The target is the ribosomal silencing factor RsfS: MPKIPSEVKKIKKICLEALDDMKAQDVSEIDIDKYSSFASNLIIATGTSSRHLKSISEKIIDTLKDNKIKILGTEGQEAKEWILIDIGDILVNIMTEESREHYDLESLWDREQT

The starting antibody Fv, numbered sequentially along each chain, is: VH: EVKLVESGPELKKPGETVKISCKASGFTIKYHWINWVKQAPGKGLKWMGWILDILGLQTYADDFKGRFAFSLETSASTAYLQINNLKNEDTATYFCAREDPSRKGMDYWGQGTTLTVSS VL: DIVMTQAPATLSVTPGDRVSLSCRASQSVGKYLYWYQQKSHESPRLLLKYVNTLESGIPSRFSGSGSGSDFTLTINSVEPEDVGMYYCQNDKNLPYTFGGGTKLEIK

Structure prediction before any mutation:
């Protein structure tokens, strides 16, 4: 089946613009299609505080809702160090710098060997 | 509300295979790290590794590379530990434990599965 | 791998005593130090996260201190139900590692 690249691209653009508007730092995009059964795109961004993480996540969620895009799940909104937004093909992770360094998700992909 | 229930005790012979299950309730299992921890009789805790299924990631401590495999069945909310070619030193209690990305630490543990491997 | 060393191996105490359990890491773990309690025939229970933050539902007589590579779990007034094993755990980097444990028992 052919993919729907224009829908994924639209959703990704919405997420990236919201991150930029909310002054998220160090935005990374990773293709995880060959690793994940659930998603093909991972977006990782850094917020400067728990309040900032929450504000970024609320902006993304509200914008997706306004565009009638379904969110499959969210985690971490209460904990304020890592917020996950599952949009199906796209996962958005908003983390404090400390949490991002701790989990170091980007290096796991770079060093993953079968 | 959060709960992890492991499969029952296993008695096996060397060379056999075992598959231990860990059924989760009260949370969406694919969004969380599921850790596996070994405790040999009279010994301390030894971290085996984790699986984070939403990202397709698995990590094994060096001693558990090869014969040990983690998997997860999201539709059944169940994580699995498979041990192939069982050895006597595999005799232990095996725990699954949730790691919460927001609060960190292994905050909920299964009750443990006792595996006995003897000739 | 970060080696976690706990001392003493066994503590025998009287209820009401103030006790301290030591945990030393072979290199700095920053704030990524956790404490677990394991009672006989039970699974471990998270007591403290980030060195000194009490997990929900854990009695306030438990406290943590330390920084870098030297850490202490303190029980201000030991209760009989505190009998068990206590493990410190590093999760700064992979692999996660546990200390060898301290057994707390009542005289």
């Amino acid at each position: 089946m052919p993919k729907i690249p224009s829908e994924v691209k639209k959703i990704k653009k919405i997420c990236l613009e919201a991150l930029d508007d909310m002054k998220a730092q160090d935005v990374s995009e990773i293709d995880i299609d060959k690793y994940s059964s659930f998603a093909s795109n991972l977006i990782i961004a850094t917020g400067t505080s728990s309040r900032h993480l929450k504000s970024i996540s609320e902006k993304i969620i509200d914008t997706l809702k306004d565009n009638k895009i379904k969110i499959l799940g969210t985690e971490g909104q209460e904990a304020k160090e890592w917020i996950l937004i599952d949009i199906g093909d796209i996962l958005v992770n908003i983390m404090t710098e400390e949490s991002r360094e701790h989990y170091d998700l980007e290096s796991l992909w770079d060093r993953e060997q079968t | 509300e959060v709960k992890l229930v492991e499969s029952g005790p296993e008695l096996k012979k060397p060379g056999e295979t075992v598959k231990i299950s860990c059924k989760a309730s009260g949370f969406t299992i694919k969004y969380h790290w599921i850790n596996w921890v070994k405790q040999a009789p009279g010994k301390g805790l030894k971290w085996m590794g984790w699986i984070l299924d939403i990202l397709g990631l698995q990590t094994y401590a060096d001693d558990f590379k090869g014969r040990f495999a983690f998997s997860l069945e999201t539709s059944a909310s169940t994580a699995y530990l498979q041990i192939n070619n069982l050895k006597n030193e595999d005799t232990a209690t095996y725990f699954c434990a949730r790691e919460d990305p927001s609060r960190k630490g292994m905050d909920y543990w299964g009750q443990g599965t006792t595996l006995t491997v003897s000739s | 791998d970060i080696v976690m060393t706990q001392a003493p191996a066994t503590l025998s105490v009287t209820p009401g005593d103030r006790v301290s359990l030591s945990c030393r890491a072979s290199q700095s773990v920053g704030k990524y130090l956790y404490w677990y309690q394991q009672k006989s025939h039970e699974s471990p229970r998270l007591l403290l996260k980030y060195v000194n933050t009490l997990e929900s539902g854990i009695p306030s007589r438990f406290s943590g201190s330390g920084s870098g590579s030297d850490f202490t779990l303190t029980i201000n007034s030991v209760e009989p139900e505190d009998v068990g094993m206590y493990y410190c755990q590093n999760d700064k980097n992979l692999p996660y590692t546990f200390g060898g444990g301290t057994k707390l028992e009542i005289k």

All structures and outcomes here are computed predictions, not measurements.

## Variant 1: light-chain 94

Light-chain Leu94Gln, in CDR-L3, leaves the modelled interface essentially unchanged. Neither side chain holds a consistent contact with RsfS, which may explain why a polar residue is tolerated. The starting design remains the reference.

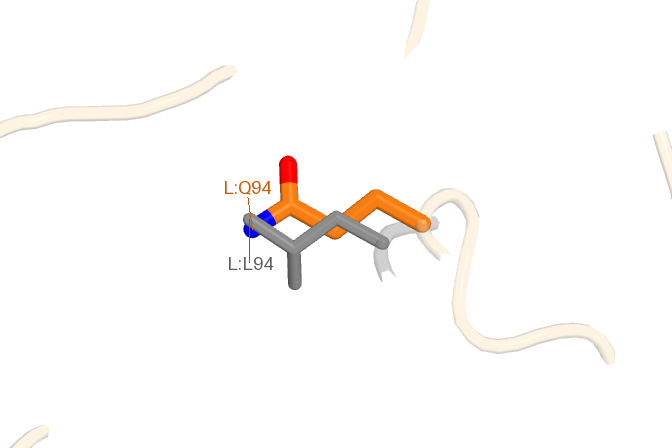
Light-chain Leu94Gln, with the old side chain gray and the new one orange; target residues, blue in close-ups, are too distant to appear. The close-ups each come from a single predicted structure, whose polar contacts are dashed; the discussion ignores those that don't recur across predictions.

## Variant 2: heavy-chain 56

Heavy-chain Gly56Lys, in CDR-H2, is strongly disfavored by the calculation. The glycine only grazes target Tyr35 and Ser36, yet the lysine variant has no reliable placement on RsfS. The loop may need glycine's small size or backbone freedom.

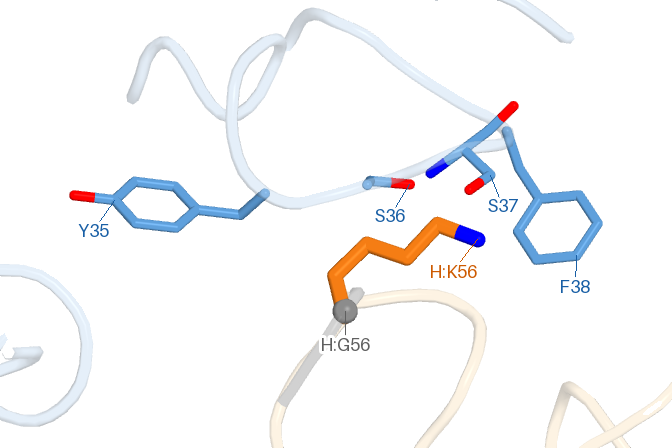
Heavy-chain Gly56Lys, laid onto the reference pose beside target Tyr35, Ser36, Ser37 and Phe38.

## Variant 3: heavy-chain 31

Heavy-chain Tyr31Ala, in CDR-H1, brings a large predicted loss. The tyrosine lies against target Gly73, Glu75, Leu84 and Asp86 and hydrogen-bonds to Asp86. Alanine can neither cover that strand surface nor supply the bond, which probably explains why no convincing binding mode emerges.

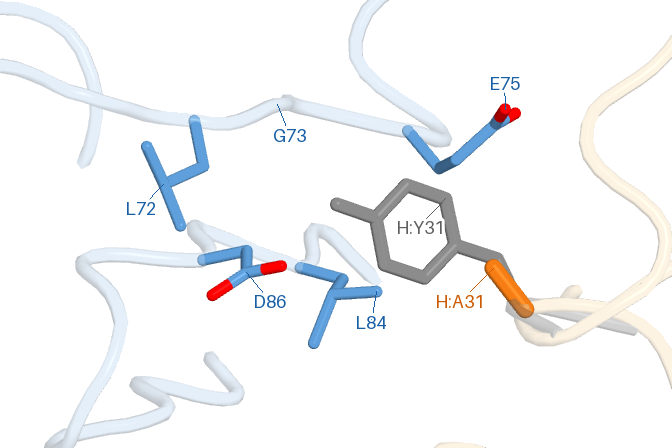
Heavy-chain Tyr31Ala, superimposed on the reference pose with target Gly73, Glu75, Leu84 and Asp86.

## Variant 4: heavy-chain 30

With heavy-chain Lys30Tyr, also in CDR-H1, the modelled interface deteriorates sharply. The lysine rests on target Phe38 and forms a salt bridge with Asp86. The variant cannot be placed with certainty, plausibly because tyrosine offers packing surface but no positive charge.

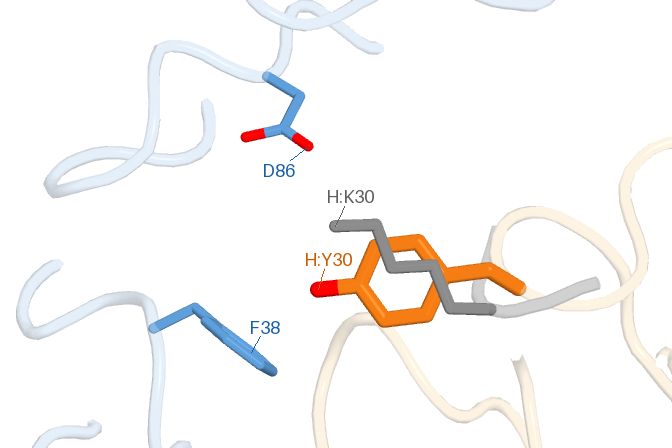
Heavy-chain Lys30Tyr beside target Phe38 and Asp86.

## Variant 5: heavy-chain 53 and 104

Heavy-chain Asp53Val/Lys104His, spanning CDR-H2 and CDR-H3, markedly underperforms in silico. Valine only brushes target Phe38, where aspartate packs. Histidine trades lysine's salt bridge to target Glu81 and contact with His102 for packing and a hydrogen bond with Tyr103.

Light-chain Tyr32 gains target Glu98, while heavy-chain Trp50 loses target Leu108. The missing charge pair may contribute, but the edits' effects cannot be separated.

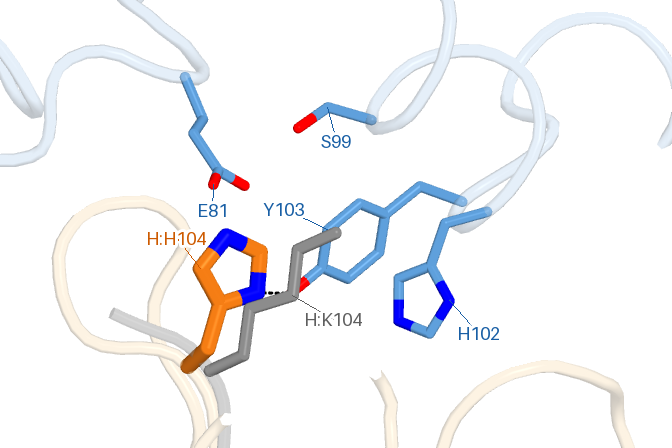
Heavy-chain Lys104His with target Glu81, Ser99, His102 and Tyr103.

## Variant 6: heavy-chain 31

Heavy-chain Tyr31Gly is predicted to destabilize the complex severely. As with alanine, the ring and its hydrogen bond to target Asp86 are removed, and no dependable pose results. Both results suggest that this CDR-H1 tyrosine is an anchor.

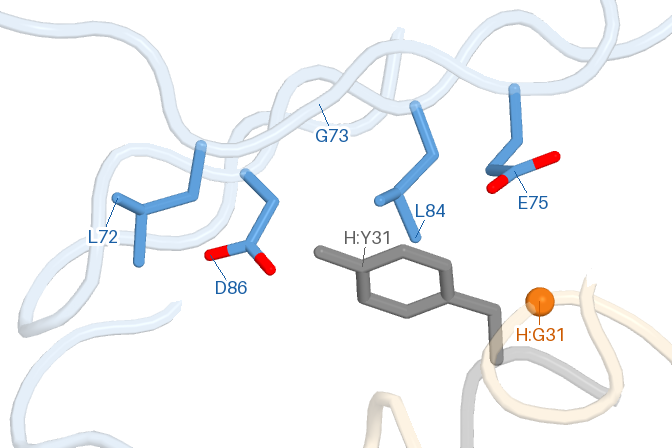
Heavy-chain Tyr31Gly facing target Gly73, Glu75, Leu84 and Asp86.

## Variant 7: heavy-chain 31 and 55

The calculation heavily disfavors heavy-chain Tyr31Lys/Leu55Ile. Lysine could in principle pair with target Glu75 or Asp86, but it lacks the flat ring. Isoleucine reshapes a CDR-H2 side chain that sits against target Leu42 and Trp109. The pose is unresolved; losing the tyrosine could suffice, leaving isoleucine's effect unknown.

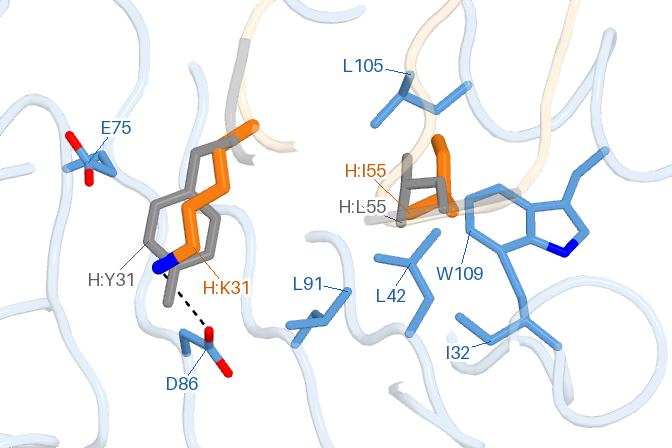
Heavy-chain Tyr31Lys/Leu55Ile among target residues including Leu42, Glu75, Asp86 and Trp109.

## Variant 8: heavy-chain 31 and 53

Heavy-chain Tyr31Phe/Asp53Ser produces a steep predicted loss. Phenylalanine keeps the ring but lacks the hydroxyl to bond with target Asp86, and serine shortens the residue next to target Phe38. No trustworthy arrangement is found. The hydroxyl may matter, although the second edit prevents a firm conclusion.

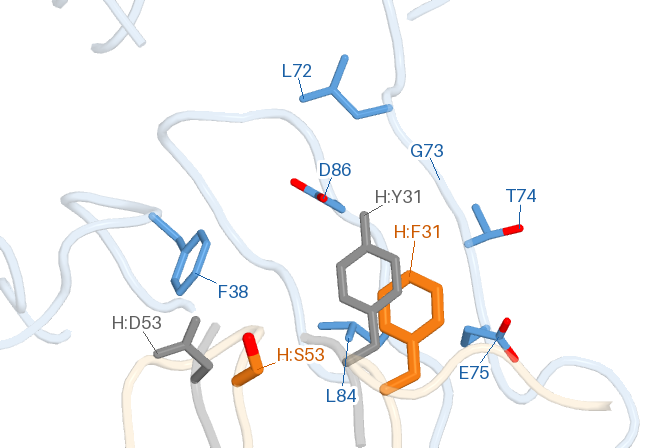
Heavy-chain Tyr31Phe/Asp53Ser near target Phe38, Glu75, Leu84 and Asp86.

## Variant 9: heavy-chain 54 and 57

Heavy-chain Ile54Ser/Leu57Tyr, both in CDR-H2, falls far below the reference in silico. The isoleucine contacts target Phe38 and Leu91 and makes a backbone hydrogen bond to Ser36, while the leucine meets target Leu108 and Trp109. The variant's placement is uncertain. Serine may leave a hydrophobic patch uncovered, tyrosine may crowd the target helix, or both.

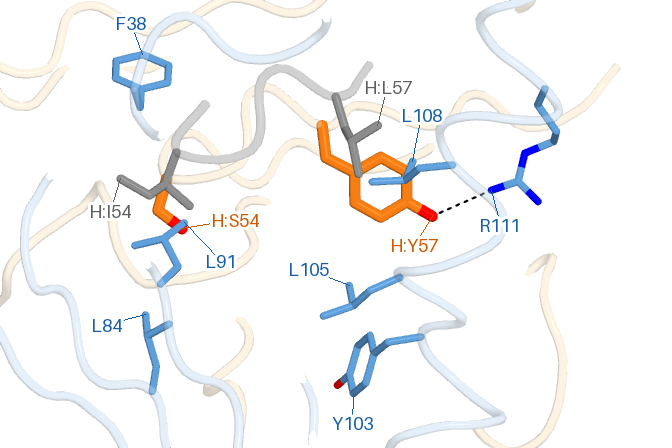
Heavy-chain Ile54Ser/Leu57Tyr with target Phe38, Leu91, Leu105 and Leu108.

## Variant 10: heavy-chain 101

With heavy-chain Pro101Tyr, in CDR-H3, the modelled interface improves. Proline contacts only target Trp82; tyrosine keeps that contact and reaches Glu75 and Gly76. The larger ring probably covers surface that proline leaves unused. The edit is carried forward in the new reference.

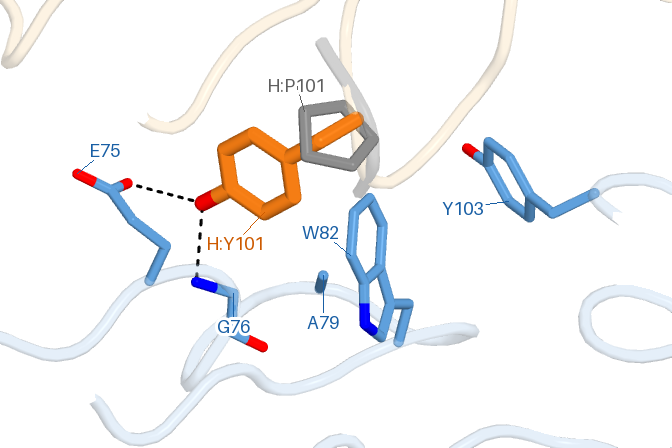
Heavy-chain Pro101Tyr beside target Glu75, Gly76, Ala79, Trp82 and Tyr103.

## Variant 11: heavy-chain 53 and light-chain 95

Heavy-chain Asp53Pro/light-chain Pro95Arg yields a large predicted gain. Direct contacts do not explain it: proline has less contact with target Phe38 than aspartate, and the CDR-L3 position has no lasting partner before or after.

Elsewhere, heavy-chain Leu57 gains target Tyr35, and heavy-chain Tyr101 packs against and hydrogen-bonds to target Asn93. Heavy-chain Trp33 and Leu55 lose target Tyr103 and Leu105, respectively, and light-chain Lys31 loses its salt bridge to target Glu98. Adding or removing a proline may reshape a loop, but neither edit can take sole credit. Both join the reference.

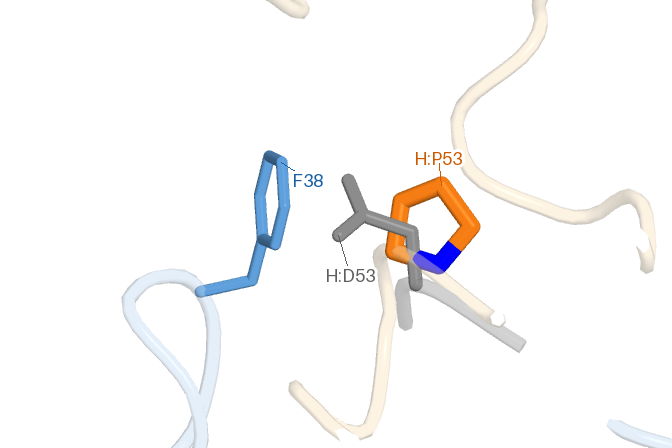
Heavy-chain Asp53Pro next to target Phe38.

## Variant 12: heavy-chain 53 and light-chain 32

Heavy-chain Pro53Asn/light-chain Tyr32Gln is predicted to destabilize the complex substantially. Asparagine, like proline, only skims target Phe38. In CDR-L1, glutamine keeps the tyrosine's contact with target His102 but loses Tyr103.

Heavy-chain Trp50, Leu57 and Tyr101 lose packing on target Leu108, Tyr35 and Asn93, respectively, and heavy-chain Asp100 approaches the like-charged target Glu75. Heavy-chain Trp33 regains target Tyr103 and heavy-chain Tyr101 hydrogen-bonds to target Trp82, apparently without compensating. Lost loop rigidity or lost aromatic packing could be responsible.

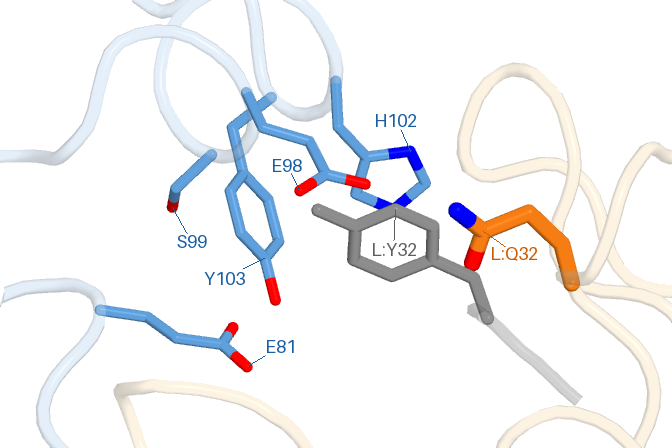
Light-chain Tyr32Gln with target Glu81, Glu98, Ser99, His102 and Tyr103.

## Variant 13: light-chain 95

Light-chain Arg95Thr performs on a par with the reference in silico. Neither residue engages RsfS consistently, though light-chain Lys92 picks up target His102. Arginine itself therefore seems unnecessary for the gain in variant 11, but removing the original proline could still matter. The reference keeps arginine.

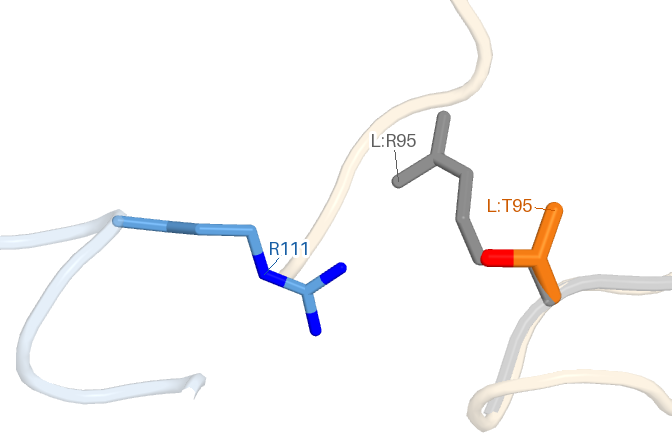
Light-chain Arg95Thr and target Arg111.

## Variant 14: heavy-chain 55 and 58

The modelled interface deteriorates greatly with heavy-chain Leu55Gln/Gln58Leu, in CDR-H2. Glutamine retains leucine's contact with target Trp109, while position 58 goes from no regular partner to a glancing contact with target Glu112.

Heavy-chain Leu57 and Tyr101 lose packing on target Tyr35 and Asn93, light-chain Tyr32 loses target Tyr103, and heavy-chain Asp100 again nears target Glu75. A polar amide on hydrophobic surface is a plausible cause, though it is not tested alone.

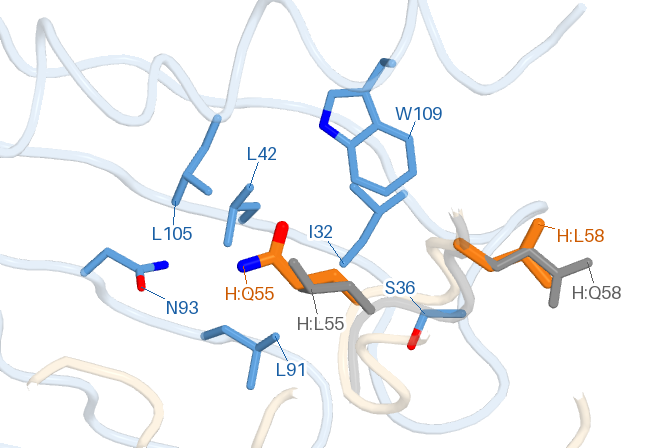
Heavy-chain Leu55Gln/Gln58Leu with target residues including Leu42, Leu91, Leu105 and Trp109.

## Variant 15: heavy-chain 58

Heavy-chain Gln58His makes no appreciable difference to the prediction. Neither residue forms a persistent contact, and the edit is not kept. This tolerance hints that position 55 drives the loss in variant 14, although histidine is no proxy for leucine.

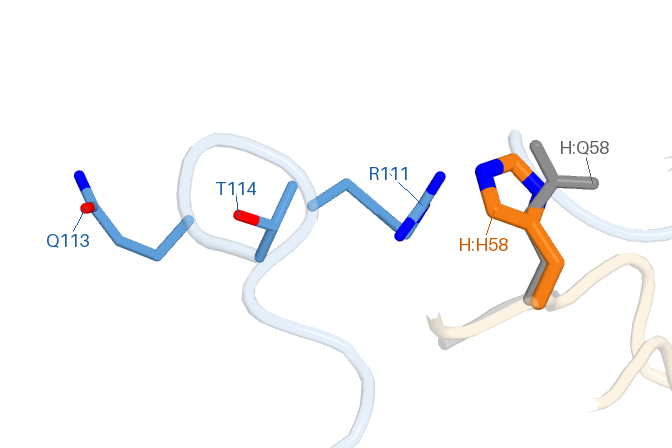
Heavy-chain Gln58His near target Arg111, Gln113 and Thr114.

## The resulting design

The best design is variant 11, combining heavy-chain Asp53Pro/Pro101Tyr with light-chain Pro95Arg. It far outperforms the start in silico and has a well-defined predicted interface.

Its sequence is: VH: EVKLVESGPELKKPGETVKISCKASGFTIKYHWINWVKQAPGKGLKWMGWILPILGLQTYADDFKGRFAFSLETSASTAYLQINNLKNEDTATYFCAREDYSRKGMDYWGQGTTLTVSS VL: DIVMTQAPATLSVTPGDRVSLSCRASQSVGKYLYWYQQKSHESPRLLLKYVNTLESGIPSRFSGSGSGSDFTLTINSVEPEDVGMYYCQNDKNLRYTFGGGTKLEIK

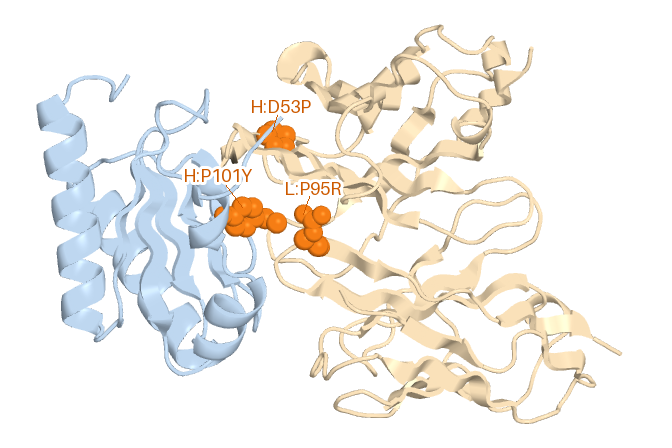
The final complex, with RsfS pale blue, the antibody pale orange, and heavy-chain Asp53Pro/Pro101Tyr and light-chain Pro95Arg as orange spheres.

## What RsfS wants from a binder

The predictions favor an interface led by the heavy chain. Around target Asp86, they prefer a positive charge at heavy-chain 30 and tyrosine at 31. Aliphatic side chains at heavy-chain 54, 55 and 57 suit target Tyr35, Phe38, Leu91, Leu108 and Trp109, though the evidence comes from paired edits. Tyrosine at heavy-chain 101, finally contacting target Glu75, Trp82, Leu84 and Asn93, is the only isolated gain. Proline at heavy-chain 53 is favored together with replacement of light-chain Pro95.

On the target helix, the final model places light-chain Tyr32 against His102 and Tyr103. Light-chain Leu94, initially replaceable, now meets target Tyr103, Leu105 and Leu108, so its early tolerance may no longer hold. Heavy-chain 58 accepts histidine, and light-chain 95 accepts threonine.

The calculations argue against shrinking heavy-chain Tyr31, removing the charge of heavy-chain Lys30 or putting a long side chain at heavy-chain Gly56. More tentatively, they disfavor polar replacements at heavy-chain 54 and 55, and arrangements that bring heavy-chain Asp100 close to target Glu75.